The target is an HTH hxlR-type domain-containing protein from Kibdelosporangium sp. MJ126-NF4, or possibly one domain of it: MTGWSLPHQQAVSEAVNLLKGKWTLPVLAALALGERQNKDILTSINSHIASTDGDSNALSHRVLTDTLQRATEDGLIERNAEHGTFGAVRYRLTTKGRSLLRAIFPLAKWGLQYYGPS

The starting design is a 71-residue minibinder: MSKEEVKELIEEVVEIVEKIMPGNPEYVQEMKDWAEEVIENLDDASEEERERAEDRANAFFAYALNSLMNQ

The two are predicted to dock like this:
């Protein structure tokens, strides 16, 4: 029996599942150049969303908190809280998170070749 | 990545993001301004600076892709 075993299939499935989150990529992108507090991540993401009356596409604080928790659990970002002080929780990309960002571009180039606008 | 490879990546990202984010000209202009500055200084960039440029290019792309997917 050659080819992919069950552990290989599970690893690929895990990687694909990381791309399912609506806000995962925006959060990683917001952290690409350095640490940020959650309020700064929220502002960065929402400042780039077009304002329309009919859209519910703005990121809420609760959804951001959930997204940050999942990204931390997945090892894409790390959370750093200051000891003995109020308010200064900061997030930054891990090596895994940065490499995920780098991995997306070749896939998107492939998609644009076959499905993109001309 | 070599400086030639980084330059090529940045140029490809700019071209693609322009195509997929026509409704956010400020974001596209921010990316173009950044790209011009990085490319202008690329001959003097350290390996670490080139890696950060690669990360930034991919971040511009990832944000644009996510905006497209969620419209």
């Amino acid at each position: 029996m050659t080819g992919w075993s069950l552990p290989h299939q599970q690893a690929v499935s895990e990687a694909v599942n990381l791309l399912k989150g609506k806000w995962t990529l925006p959060v990683l992108a917001a952290l690409a150049l350095g640490e940020r507090q959650n309020k700064d991540i929220l502002t960065s993401i929402n400042s780039h969303i077009a304002s329309t009356d009919g859209d519910s596409n703005a990121l809420s604080h609760r959804v951001l908190t959930d997204t940050l928790q999942r990204a931390t659990e997945d090892g894409l970002i790390e959370r750093n809280a200051e000891h003995g002080t109020f308010g200064a929780v900061r997030y930054r990309l891990t090596t895994k998170g940065r490499s995920l960002l780098r991995a997306i571009f070749p896939l998107a180039k492939w998609g644009l070749q076959y499905y993109g606008p001309s | 990545m070599s400086k030639e490879e980084v330059k090529e990546l940045i140029e490809e990202v700019v071209e693609i993001v322009e195509k997929i984010m026509p409704g956010n000209p400020e974001y596209v202009q921010e990316m173009k301004d950044w790209a011009e500055e990085v490319i202008e200084n690329l001959d003097d960039a350290s390996e670490e600076e080139r890696e950060r440029a690669e990360d930034r290019a991919n971040a511009f792309f990832a944000y644009a892709l996510n905006s497209l997917m969620n419209q």

The site is mostly helical. Binder helix 3 runs from target Lys22 and Pro26, past Ala29 and Leu101, to Arg98 and Arg102. Helix 1 covers target Phe105, while helix 2 and a loop meet target His48. All structures and outcomes here are predictions from a model, and none has been checked by experiment.

## Mutant 1: N24M/E54R

Binder Asn24, in the loop, hydrogen-bonds to the backbone of target His48, and Glu54, in helix 3, forms a salt bridge with target Arg102. The pair of replacements is predicted to be tolerated, without benefit, so the starting design remains the incumbent, the best so far. Met24 rests against His48, and Arg54 touches Arg102 despite their like charges. Packing may offset the lost polar interactions.

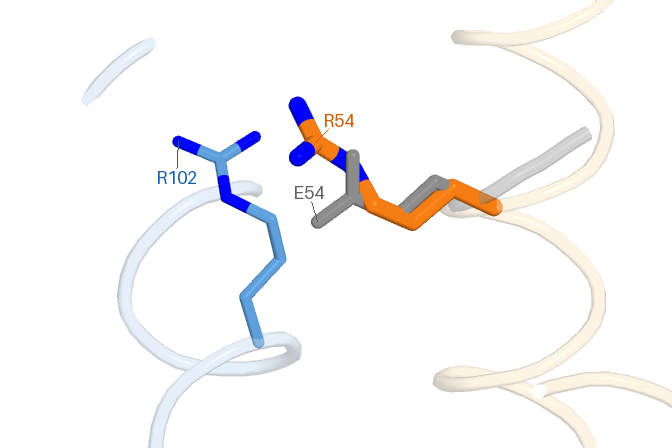
E54R beside target Arg102, with the old side chain gray, the new one orange and the target blue. Dashes in these pictures mark polar contacts in a single prediction; the discussion ignores those that don't recur across predictions.

## Mutant 2: N58H

Binder Asn58, in helix 3, lies against target Leu101 and Arg102. Histidine is predicted to improve binding and is carried forward. It keeps both neighbors and reaches target Phe105, while binder Asn66 picks up target Leu25. A compact polar ring may fit this space better than an amide.

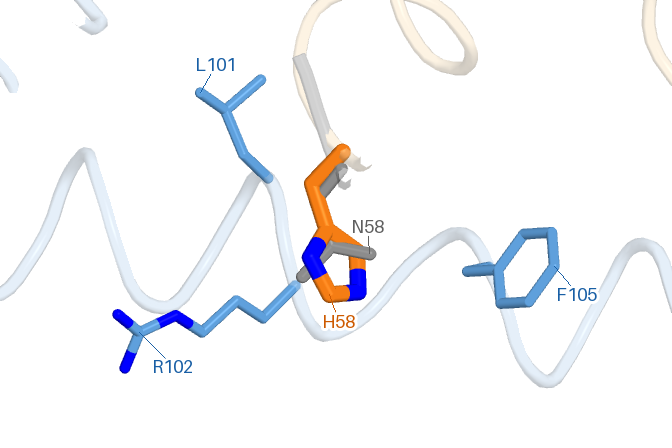
N58H with target Leu101, Arg102 and Phe105.

## Mutant 3: V13I

In helix 1, binder Val13 contacts target Phe105. Expected affinity is about the same with isoleucine, and valine stays. Ile13 meets the same ring, so its extra carbon apparently adds little.

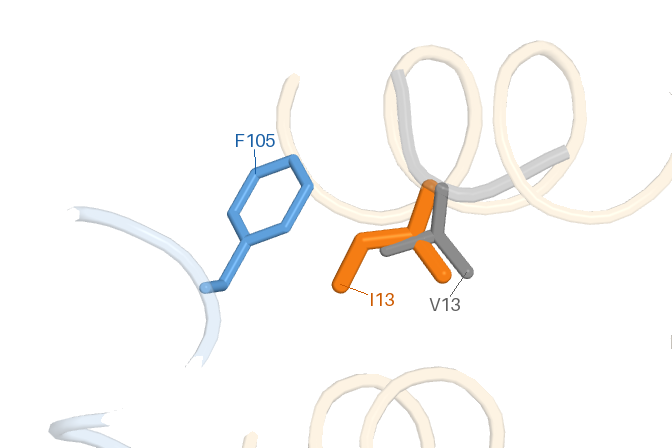
V13I with target Phe105.

## Mutant 4: I16T

One turn along, binder Ile16 touches target Phe105 and Leu112. This replacement is predicted to be advantageous and joins the incumbent. Thr16 keeps both partners, so its own contacts do not explain the gain. Elsewhere, binder Tyr63 gains packing against target Ala29 and Ala30, while the two contacts added in mutant 2 disappear. The smaller side chain may let the binder settle differently.

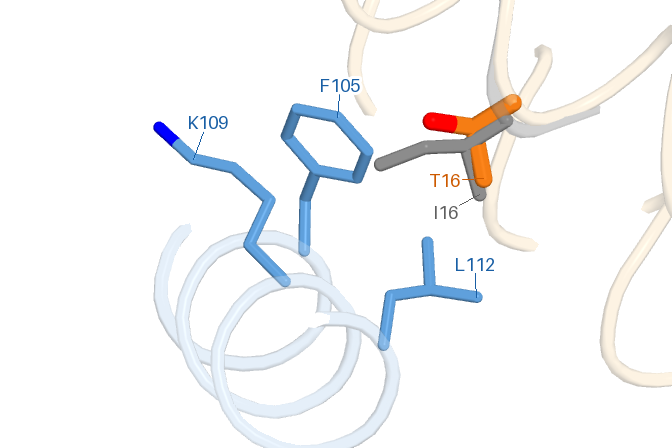
I16T with target Phe105, Lys109 and Leu112.

## Mutant 5: V13Q/A62L

Binder Val13 rests on target Phe105, and Ala62, in helix 3, just grazes target Leu25, Ala29 and Leu101. By the model, this mutant is far less likely to bind, and it is discarded. No reliable bound arrangement emerges. Leucine may crowd a tight space, or glutamine may suit the aromatic surface poorly; the two effects cannot be separated.

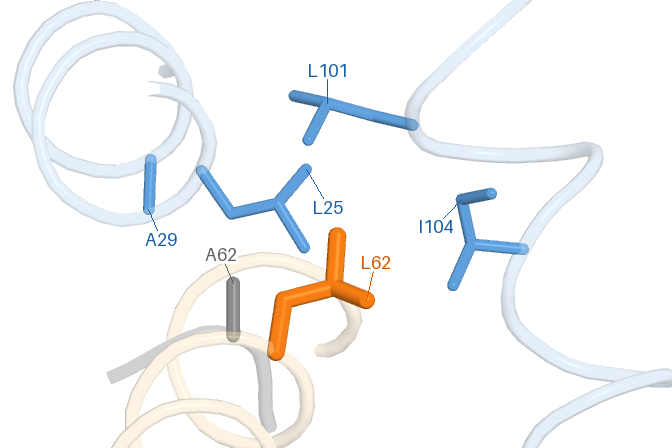
A62L with target Leu25, Ala29, Leu101 and Ile104.

## Mutant 6: Y63H

Binder Tyr63, in helix 3, nestles among target Pro26, Ala29, Ala30, Ile45 and His48, hydrogen-bonding to Ser44 and the Ala30 backbone. Histidine is expected to reduce affinity, so tyrosine is retained. His63 keeps only Ala29, Ile45 and His48 and makes neither hydrogen bond, probably because it lacks tyrosine's reach and hydroxyl group.

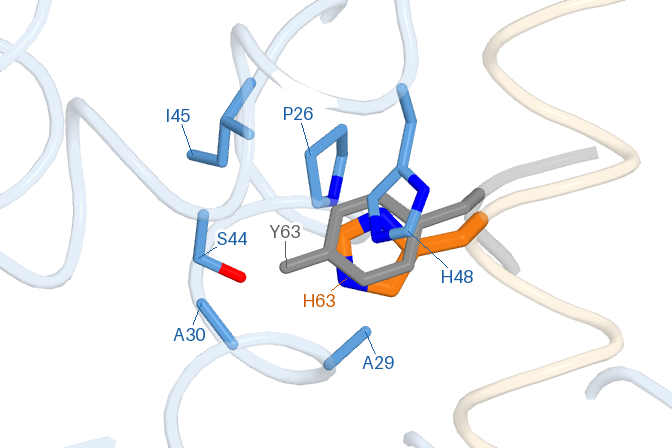
Y63H with target Pro26, Ala29, Ala30, Ser44, Ile45 and His48.

## Mutant 7: N66H

Near the end of helix 3, the incumbent's Asn66 touches only target Pro26. The replacement is predicted to improve binding greatly, and this mutant becomes the incumbent. His66 lies against target Lys22, Trp23 and Pro26 and hydrogen-bonds to the Lys22 backbone. The likely advantage is that imidazole combines a flat packing surface with a hydrogen-bonding edge.

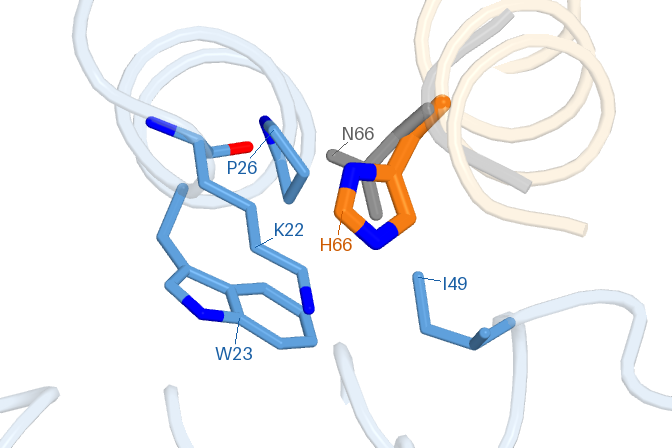
N66H with target Lys22, Trp23, Pro26 and Ile49.

## Mutant 8: H58Q

Binder His58 now contacts target Arg102 and hydrogen-bonds to its backbone. Glutamine is predicted to impair binding and is not kept. It touches target Leu101 and Arg102 without that bond, much as the original asparagine did. A flexible amide seems a poorer fit than the small ring.

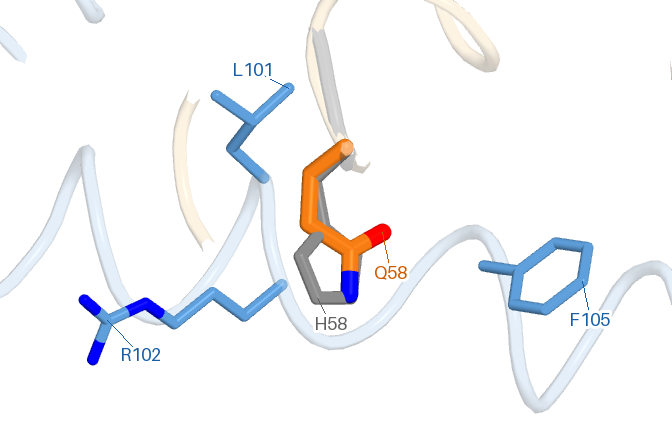
H58Q with target Leu101, Arg102 and Phe105.

## Mutant 9: E51I

Binder Glu51, early in helix 3, makes only glancing contact with target Arg102. Isoleucine is predicted to be tolerated, and the incumbent stands. Ile51 is just as peripheral, presumably finding little surface to bury.

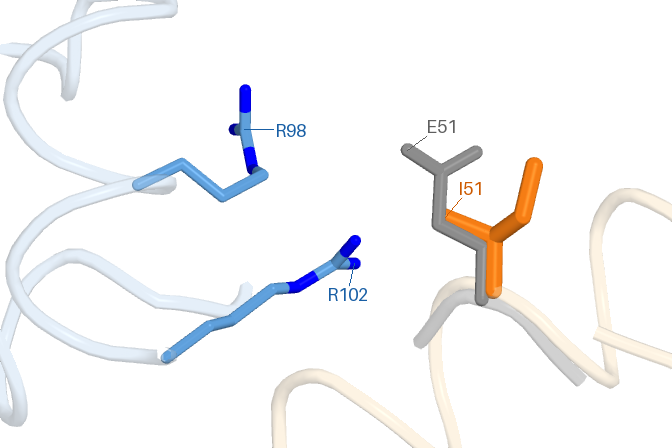
E51I with target Arg98 and Arg102.

## Mutant 10: E51Q

The same binder glutamate, at the fringe of target Arg102, now loses its charge but keeps its shape. Predicted binding is essentially unchanged, and Glu51 remains. Gln51 also only brushes Arg102, which suggests that charge here matters little.

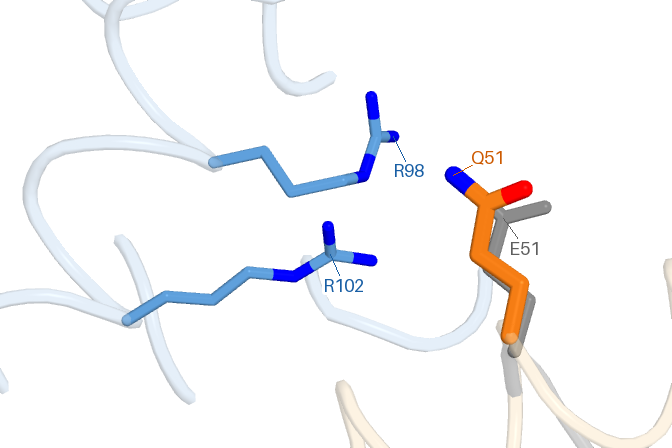
E51Q with target Arg98 and Arg102.

## Mutant 11: L65V

Binder Leu65, in helix 3, lightly touches target Leu25 and Ile104. Valine is predicted to be damaging and is dropped. It makes no consistent contact with the target. Such faint contacts hardly explain the loss alone; the shorter, beta-branched side chain may also support the helix less well.

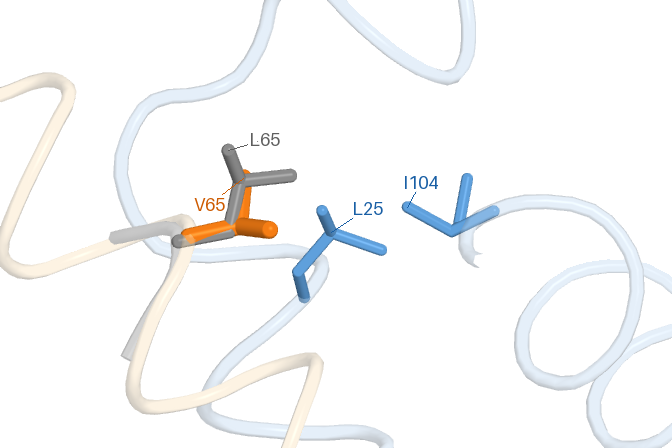
L65V with target Leu25 and Ile104.

## Mutant 12: Y27N/H66Q

Binder Tyr27, in helix 2, leans on target His48, while His66 engages target Lys22, Trp23 and Pro26. The model rates this mutant less likely to bind, so neither replacement is kept. Asn27 still touches His48 and adds a hydrogen bond to its backbone. Gln66 contacts target Pro26 and Ile49 but gives up Trp23 and Lys22, including the backbone bond. Losing the histidine ring is a plausible cause, given mutant 7, though Y27N may contribute.

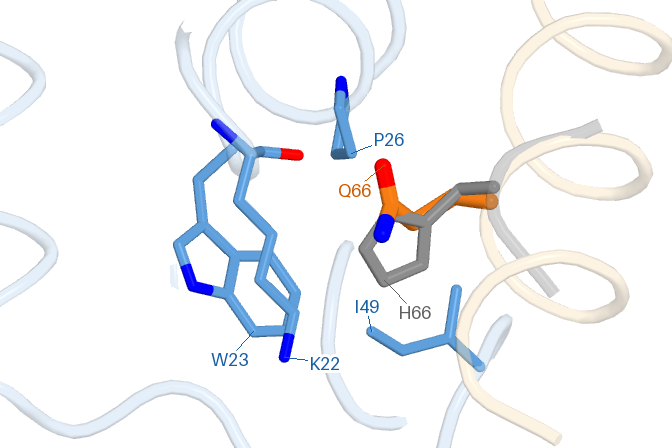
H66Q with target Lys22, Trp23, Pro26 and Ile49.

## Mutant 13: R52E

Binder Arg52, in helix 3, skims target Leu33. Reversing its charge is predicted to be neutral, leaving the incumbent in place. Glu52 makes equally slight contact, and an uncharged neighbor probably has little preference between them.

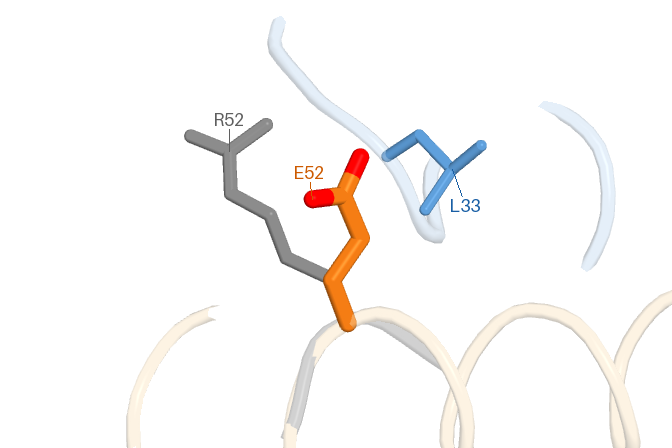
R52E with target Leu33.

## Mutant 14: A59F

Midway along helix 3, binder Ala59 sits against target Ala29. Phenylalanine is expected to reduce affinity sharply, and alanine stays. The model can no longer place the binder with confidence. The helices probably approach too closely here to admit a bulky ring.

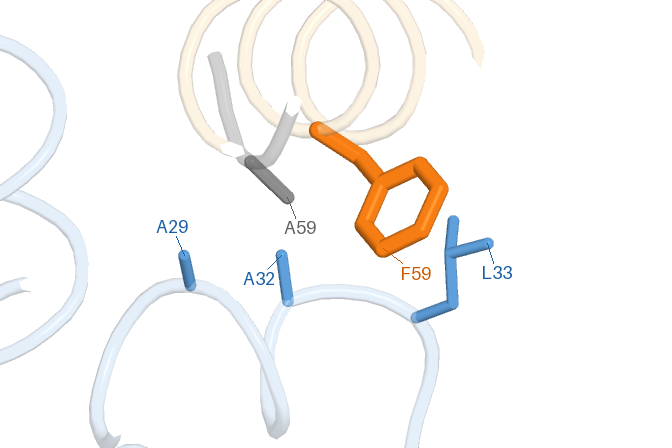
A59F with target Ala29, Ala32 and Leu33.

## Mutant 15: H58Y

Binder His58, which touches target Arg102 and bonds to its backbone, is exchanged for a larger aromatic residue. The change is predicted to impair binding and is rejected. Tyr58 contacts target Leu101, Arg102 and Phe105 but lacks the hydrogen bond. Reaching Phe105 is evidently not enough; histidine's size and polarity may matter more.

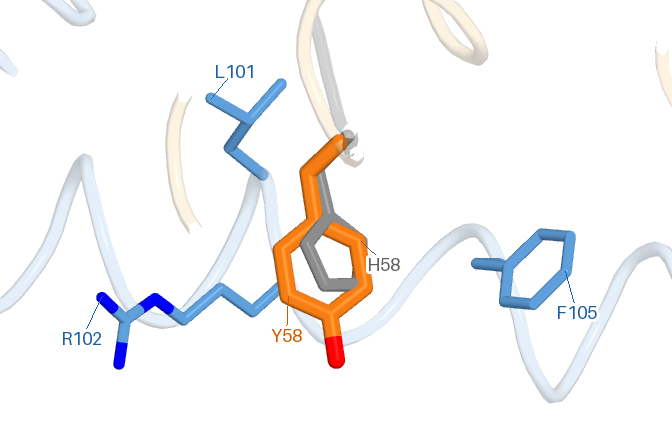
H58Y with target Leu101, Arg102 and Phe105.

## Mutant 16: E54R/F60Y

In helix 3, binder Glu54 forms its salt bridge with target Arg102, while Phe60 has no lasting target contact. Together the replacements are expected to enhance affinity, and both are adopted. Arg54 lies against the like-charged Arg102, and Tyr60 remains off the interface. Elsewhere, binder Met21 reaches target Thr52, binder Arg52 hydrogen-bonds to the backbone of target Leu33, and binder His58 loses its backbone bond. The replaced residues' contacts do not explain the gain, which may reflect a small shift of the binder. E54R brought no benefit alongside N24M, but neither of the present replacements is tested alone, so neither can take the credit.

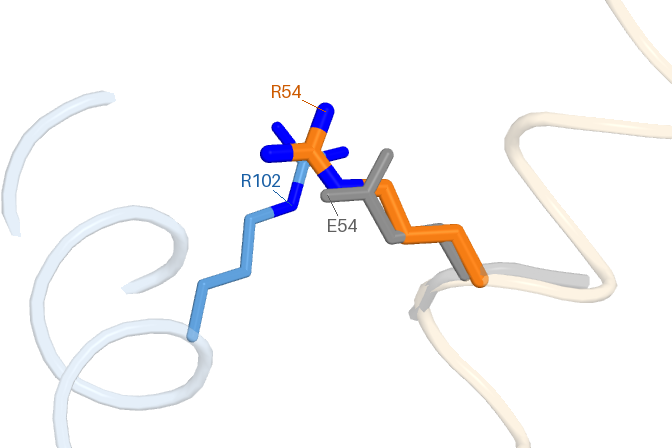
E54R with target Arg102.

## The resulting design

Mutant 16 is the best design overall. It carries I16T/E54R/N58H/F60Y/N66H, has a confidently modelled interface and is predicted to be far more likely to bind than the starting design.

Its sequence is: MSKEEVKELIEEVVETVEKIMPGNPEYVQEMKDWAEEVIENLDDASEEERERARDRAHAYFAYALHSLMNQ

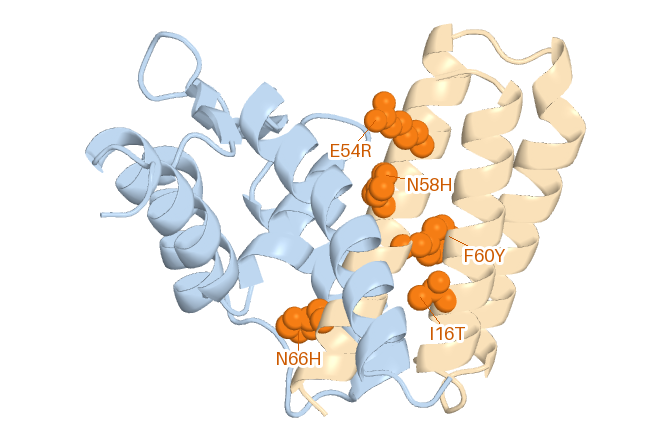
The final complex, with the target pale blue, the binder pale orange and side chains that differ from the start as orange spheres.

The predictions favor an interface carried by binder helix 3. They prefer tyrosine at 63, which packs broadly and bonds to target Ser44 and Ala30; histidine at 66, against target Lys22, Trp23 and Pro26; and histidine at 58, beside target Leu101 and Arg102. Leucine is preferred to valine at 65. On helix 1, facing target Phe105, they favor threonine over isoleucine at 16 and accept valine or isoleucine at 13. Binder Phe61 adds hydrophobic packing, and binder Glu12 and Asp55 add salt bridges, although no mutant tests these three.

The predictions argue against bulk at binder position 59, an amide or tyrosine at 58, histidine at 63 and asparagine at 66. Glutamine at 13 or 66 and leucine at 62 are also suspect, on the weaker evidence of double mutants. Positions 51 and 52 accept the changes tried, and the salt bridge at 54 appears dispensable, so in the model a close fit along helix 3 counts for more than matching charges at its edge.